Researcher: The binder covers a patch of helices and loops where acidic side chains surround aromatic and aliphatic ones. The target is an Immunity protein 30 domain-containing protein from Bacillales, possibly a single domain of it.

Target: MEEWDYNELREYVCEVFTDSVDDGLNSLQAGGRCLYEFANVIEEGETERSVFYLSLLELQLKNGMISSRVYDVAKNIIDNFAVEQYASELNSEEILDLMELVNLLKNNILKIEACIIGE

Starting design: SVIEELKKRMASSDFDEFMSLKEQLAAAEAEAEANGESPETRYLIKWLRRQIFRLKFEYRKVFRAVSQ

Backbone model:
Amino acid sequence: MEEWDYNELREYVCEVFTDSVDDGLNSLQAGGRCLYEFANVIEEGETERSVFYLSLLELQLKNGMISSRVYDVAKNIIDNFAVEQYASELNSEEILDLMELVNLLKNNILKIEACIIGE
Amino acid sequence: SVIEELKKRMASSDFDEFMSLKEQLAAAEAEAEANGESPETRYLIKWLRRQIFRLKFEYRKVFRAVSQ
Repeated sequence: MEEWDYNELREYVCEVFTDSVDDGLNSLQAGGRCLYEFANVIEEGETERSVFYLSLLELQLKNGMISSRVYDVAKNIIDNFAVEQYASELNSEEILDLMELVNLLKNNILKIEACIIGE
Repeated sequence: SVIEELKKRMASSDFDEFMSLKEQLAAAEAEAEANGESPETRYLIKWLRRQIFRLKFEYRKVFRAVSQ
């Protein structure tokens, strides 16, 4: 069955990031490649923007180096997160997955802030 | 059918491209399963999946509507 799932967006952000690191880029450079590749996606709407930046923050955290630009955008999304904002575009499973990601990032905020690298 | 609805709602050139990409991906995956994955086949599979993703994202509202 062909269908669209917003977790596919998370998967493709991860693929671009991981391929970039495998090509020899560091986390900041890989994040830059993701920002370039997904530029049109980010501008499609609030849901797409949120899924992208939260996913990228998670990837940079796992890599150990976080861009201050990615952090600033993702932190704002986390701080203002409300399920109602996404309910018109996400199904129940997608909302739960997004909440889990937000909670994971919140629970690791001190580690995230320790990994921020200035531009 | 899902395919018939996609054909109605997508631009005809995009629908043709989607079906062609799906066919090429299936063939590449079958080749890899039967004969082992070469670096060339791995690259082709990744490229095909990326093109399919870009097209599905463009039509994401259509794909969600027809999958109900």

How does this 68-residue minibinder sit?

Modeller: Mostly through its third helix, which lies across the target's Trp4, Tyr12 and Val41 and the neighbouring carboxylates. Structures and binding effects here are all computed, judged from a predicted interface with nothing measured. Each candidate is compared with the working design, the best so far.

Researcher: What does F18I/R64A do, in the second and third helices?

Modeller: Computed binding goes down, and no reliable pose emerges. The binder's Phe18 rests on target Glu2, while its Arg64 touches Trp4, hydrogen-bonds to the Trp4 and Glu89 backbones and pairs with Glu94. Alanine cannot supply those polar links, though either mutation could be responsible.

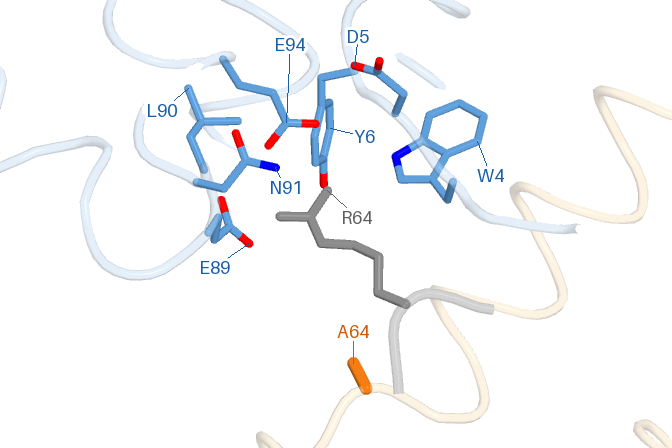
Close-up of R64A near target Trp4, Glu89 and Glu94, with the old side chain gray, the new one orange and target residues blue. These views use one predicted model apiece and draw its polar contacts as dashes; the text goes by what most predictions agree on, which may be fewer bonds.

Researcher: And F57V/R60K, both in the third helix?

Modeller: The prediction is essentially unchanged, so the starting design stays. Valine keeps Phe57's contacts with target Trp4, Val41 and Glu44 but no longer reaches Glu48. Lysine retains Arg60's contact with Trp4 and salt bridge to Glu48, and trades Glu44 for Glu89. Hydrophobic character and positive charge both survive, which may explain the tolerance.

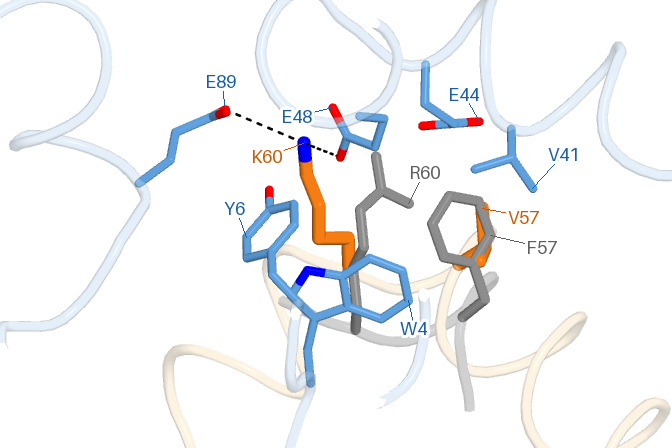
F57V/R60K with target Trp4, Val41, Glu44, Glu48 and Glu89.

Researcher: How does Y43R/R54F fare?

Modeller: It comes out ahead in the prediction and becomes the working design. The binder's Arg54 forms a salt bridge with target Glu37, whereas phenylalanine lies against Glu37, Phe38 and Val41. Position 43 has no lasting target contact with either side chain, and binder Arg49 now touches Tyr12. Covering the nonpolar patch plausibly helps, but neither mutation is isolated.

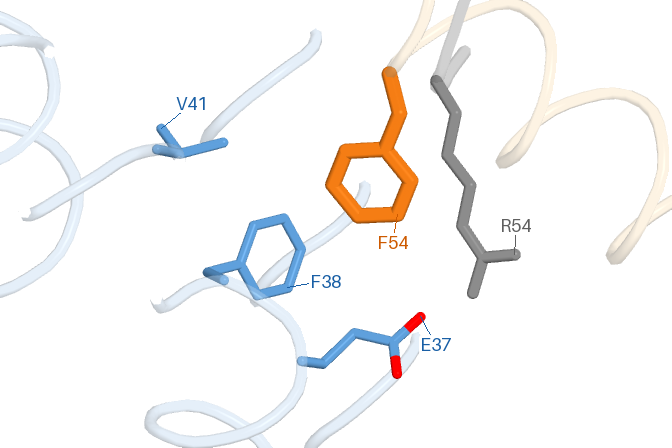
R54F beside target Glu37, Phe38 and Val41.

Researcher: What about E37L, in a loop of the binder?

Modeller: It is expected to be a weaker binder. Neither side chain holds a contact with the target, so there is no direct explanation. Elsewhere, binder Lys56 loses its links to target Glu3 and Glu8, and Arg50 replaces Arg49 against Tyr12, which suggests an indirect shift.

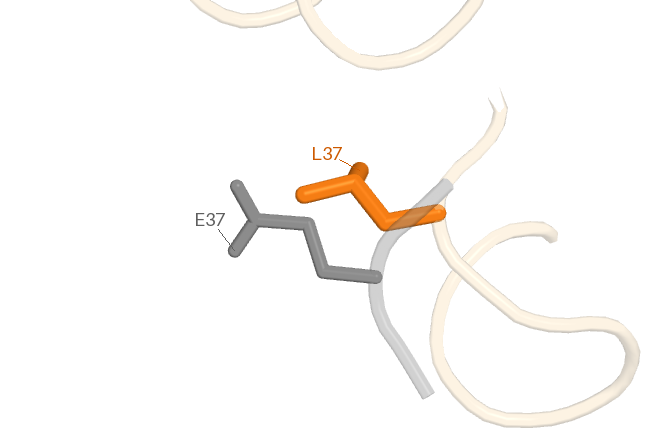
E37L, with no target residue near enough to draw.

Researcher: Back in the third helix, what follows from F53N/S67H?

Modeller: Computed binding drops sharply, leaving no dependable pose. The binder's Phe53 nestles among target Trp4, Glu8, Leu9 and Tyr12, and Ser67 touches Glu3. Small, polar asparagine seems a poor match for that largely hydrophobic site, although the histidine may contribute.

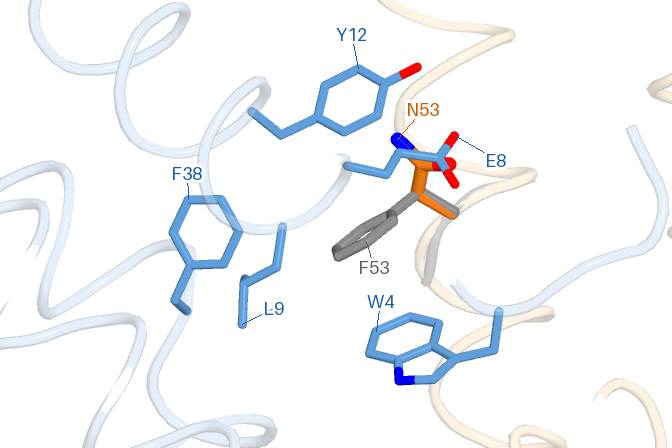
F53N among target Trp4, Glu8, Leu9 and Tyr12.

Researcher: What happens with F63L/R64D?

Modeller: This candidate falls far behind in the prediction and cannot be placed with confidence. Binder Phe63 lies on target Glu2 and Glu3. Aspartate at 64 would put a negative charge where arginine pairs with Glu94 and touches Trp4 and Tyr6. Repulsion is plausible, but the loss of the ring at 63 could matter too.

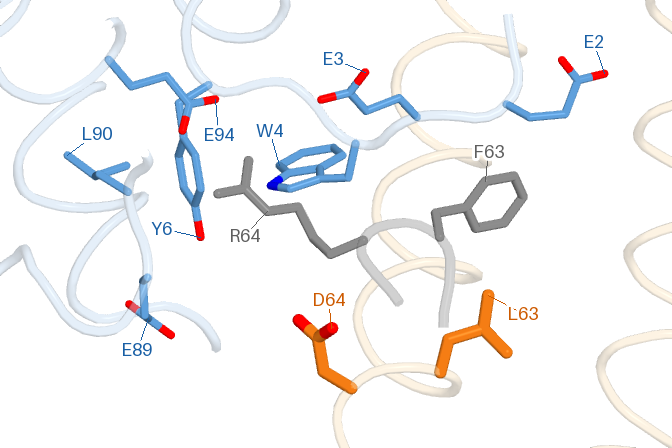
F63L/R64D near target Glu2, Glu3, Trp4 and Glu94.

Researcher: And R60Y on its own?

Modeller: It is predicted to weaken binding greatly, with the pose left uncertain. The binder's Arg60 leans on target Trp4, hydrogen-bonds to the Glu44 backbone and pairs with Glu48. This acidic corner appears to want a flexible positive side chain, which lysine provides and tyrosine does not.

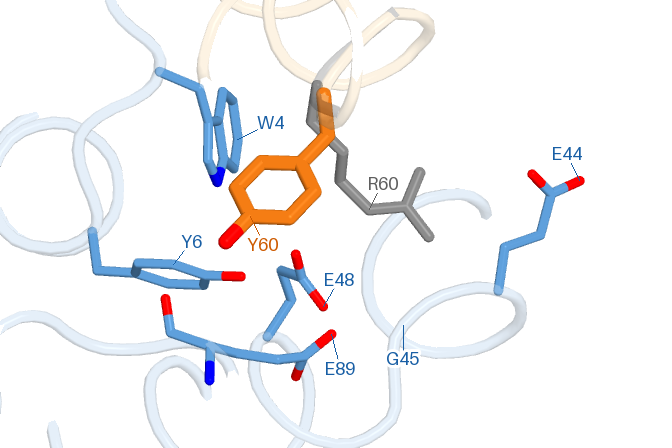
R60Y with target Trp4, Glu44 and Glu48.

Researcher: What does K56G change?

Modeller: Computed binding goes down steeply, and the model finds no convincing arrangement. Binder Lys56 hydrogen-bonds to the backbones of target Met1 and Glu3, lies against Trp4 and bridges to Glu8. Glycine removes the side chain that probably secures the target's N-terminal stretch, and may also loosen the helix.

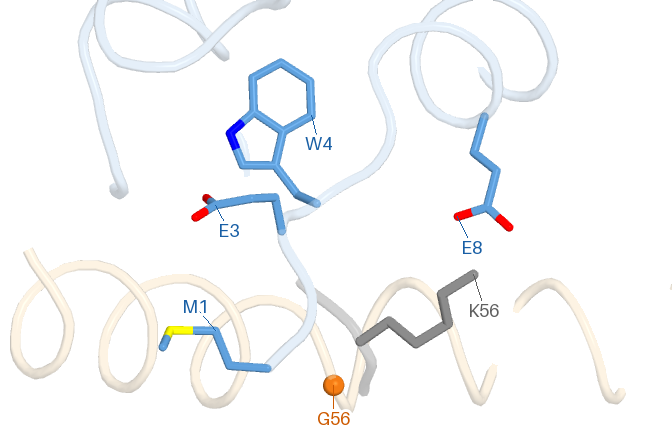
K56G beside target Met1, Glu3, Trp4 and Glu8.

Researcher: How about K56E/F57Y?

Modeller: A much weaker binder is expected, again without a trustworthy pose. Glutamate would reverse the charge facing target Glu8, while tyrosine adds a hydroxyl where Phe57 meets Trp4, Val41, Glu44 and Glu48. Losing Lys56 alone is already costly in the prediction, so this says little about the tyrosine.

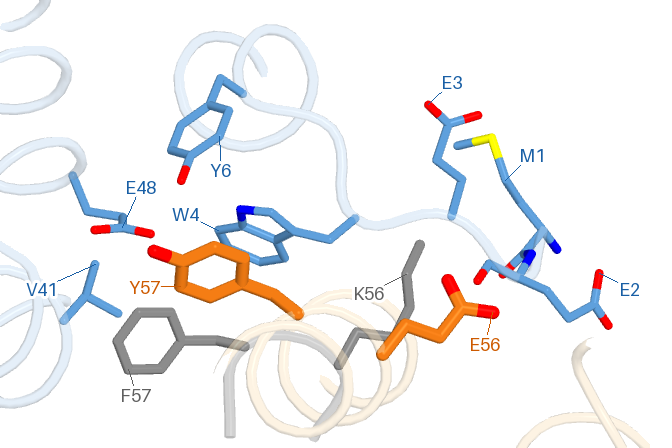
K56E/F57Y near target Glu3, Trp4, Val41 and Glu48.

Researcher: Where does F53T/F63H land?

Modeller: Far behind in the prediction, with no clear docking. Threonine is too short to span target Trp4, Leu9 and Tyr12 as Phe53 does, and histidine changes the ring resting on Glu2 and Glu3. Their separate effects are unknown.

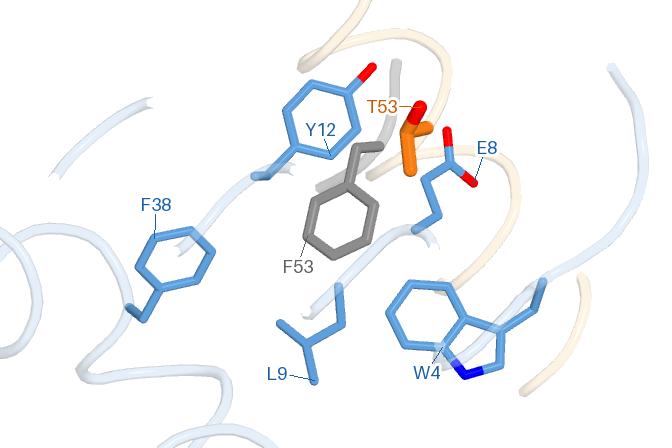
F53T with target Trp4, Leu9 and Tyr12.

Researcher: What is the call on F53M/S67D?

Modeller: The pair is predicted to weaken binding severely, and its pose is unresolved. Methionine keeps position 53 hydrophobic but offers no flat ring to target Trp4 and Tyr12. Aspartate at 67 would also bring a negative charge next to Glu3, so both are suspect.

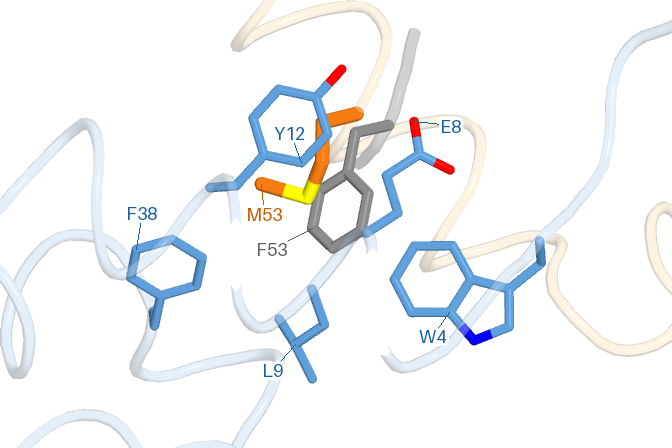
F53M among target Trp4, Leu9 and Tyr12.

Researcher: And F53L alone?

Modeller: Computed binding goes down. Leucine still touches target Trp4, Glu8 and Tyr12 but misses Leu9, and binder Arg64 slips off Tyr6. Being hydrophobic seems insufficient at 53, where a ring probably fills the site better.

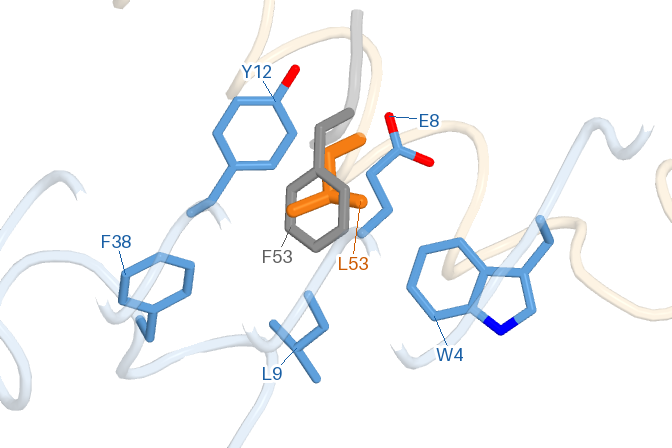
F53L with target Trp4, Glu8, Leu9 and Tyr12.

Researcher: What does R49Y/R50Y do?

Modeller: It comes out well behind in the prediction, and no pose is credible. The binder's Arg49 rests on target Tyr12, and Arg50 forms salt bridges with Glu15 and Glu37. Tyrosines cannot replace that charge pairing, a likely cost on such an acidic surface.

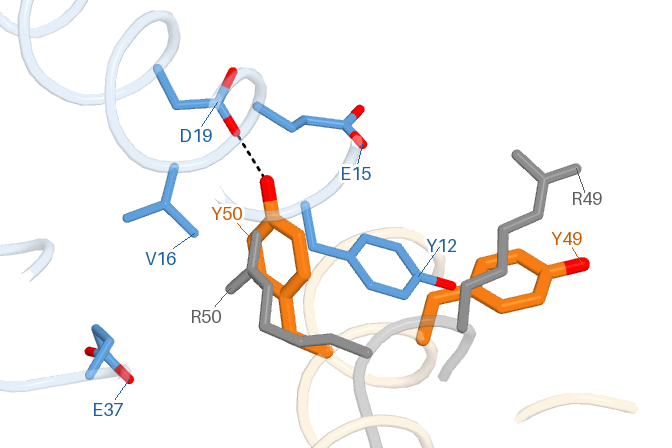
R49Y/R50Y near target Tyr12, Glu15 and Glu37.

Researcher: How does F53Y/R60K compare?

Modeller: Computed binding goes up, and both mutations enter the working design. Tyrosine keeps a ring against target Trp4, Leu9 and Tyr12, giving up Glu8. Lys60 holds Trp4 and Glu48, drops the Glu44 backbone bond, and adds a hydrogen bond to Tyr6 and a salt bridge to Glu89. Binder Arg43 now reaches Asp19 and Asp23, while Arg64 loses several links, including Glu94. The gain cannot be assigned to one mutation.

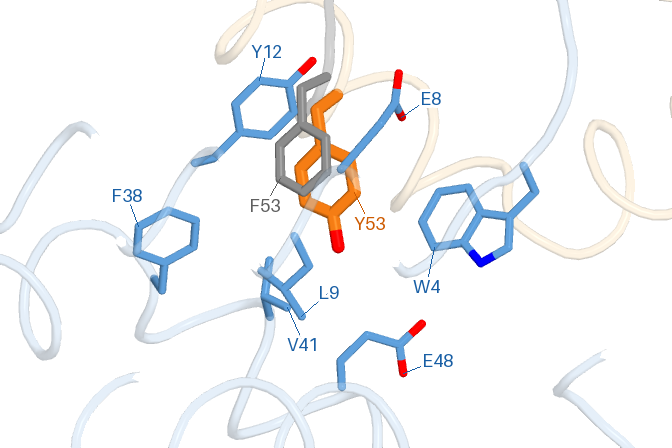
F53Y among target Trp4, Leu9, Tyr12 and Phe38.

Researcher: From there, what about Y53M?

Modeller: It is expected to be a far weaker binder. Methionine touches target Tyr12 and Phe38 but leaves Trp4 and Leu9, and the binder's Arg50 and Lys56 lose their salt bridges to Glu37 and Glu8. This single mutation supports the inference that an aromatic ring at 53 helps seat the helix.

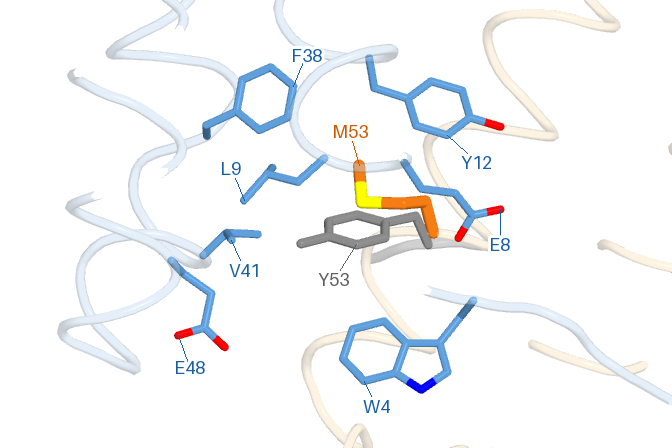
Y53M with target Trp4, Leu9, Tyr12 and Phe38.

Researcher: And F54L/F57S?

Modeller: Predicted binding falls a long way. Leucine keeps target Glu37 and Phe38 but loses Val41. Serine keeps only Trp4, letting go of Val41, Glu44, Gly45 and Glu48. Salt bridges from binder Arg43 and Lys56 vanish too. Uncovering Val41 from both sides may be the problem, since the tolerated valine at 57 still reaches it.

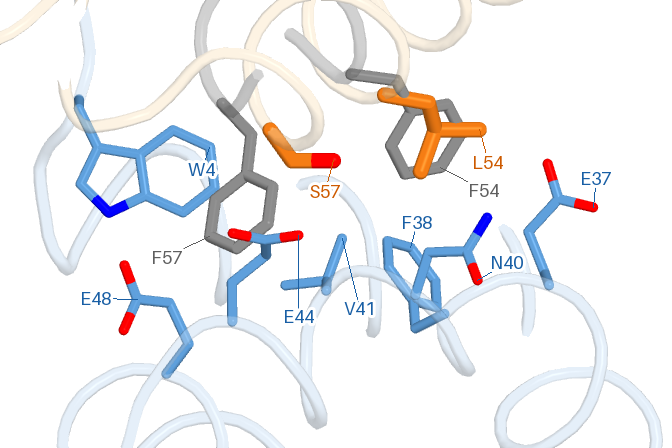
F54L/F57S near target Trp4, Phe38, Val41 and Glu44.

Researcher: What comes of K46G?

Modeller: It is predicted to strengthen binding and is carried forward. Binder Lys46 lies against target Glu15 and pairs with Asp19. Glycine only grazes Glu15, but binder Arg42 takes over the salt bridge to Asp19. That handover may offset the loss, though the contacts do not fully explain a gain.

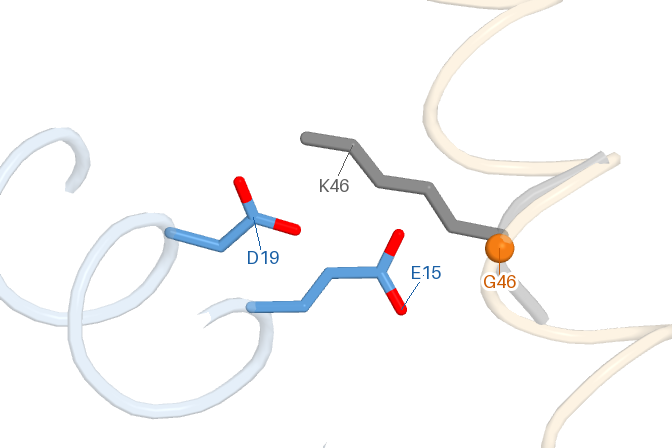
K46G beside target Glu15 and Asp19.

Researcher: Which design is best overall?

Modeller: The one carrying Y43R/K46G/F53Y/R54F/R60K. It comes out far ahead of the start in the prediction, with a confidently modelled interface.

Final design: SVIEELKKRMASSDFDEFMSLKEQLAAAEAEAEANGESPETRRLIGWLRRQIYFLKFEYKKVFRAVSQ

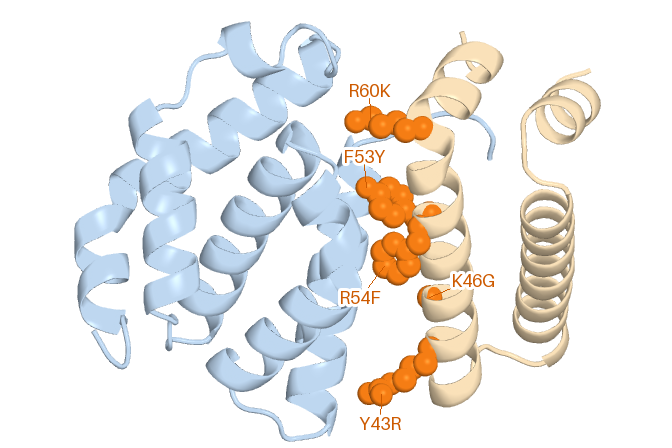
The final complex, with the target pale blue, the binder pale orange and side chains that differ from the start as orange spheres.

Researcher: So what does this target want from a binder?

Modeller: The predictions favor a helix with a hydrophobic centre and positive flanks. Binder position 53 does best with tyrosine or phenylalanine against target Trp4, Leu9 and Tyr12. Phenylalanines at 54 and 57 cover the area around Val41, although valine at 57 is tolerated alongside Lys60.

Around that centre, they favor lysine at 56 for Glu8 and the Glu3 backbone, and lysine or arginine at 60 for Glu48. Arginines at 42, 43 and 50 meet Asp19, Asp23, Glu15 and Glu37, with less direct evidence for each. Not every salt bridge needs keeping, as positions 46 and 54 show.

The predictions argue against non-aromatic residues at 53, removing Lys56, tyrosine at 60, and shrinking 54 and 57 together. Acidic residues at 56, 64 or 67 also look unfavorable, though each appears only alongside another mutation.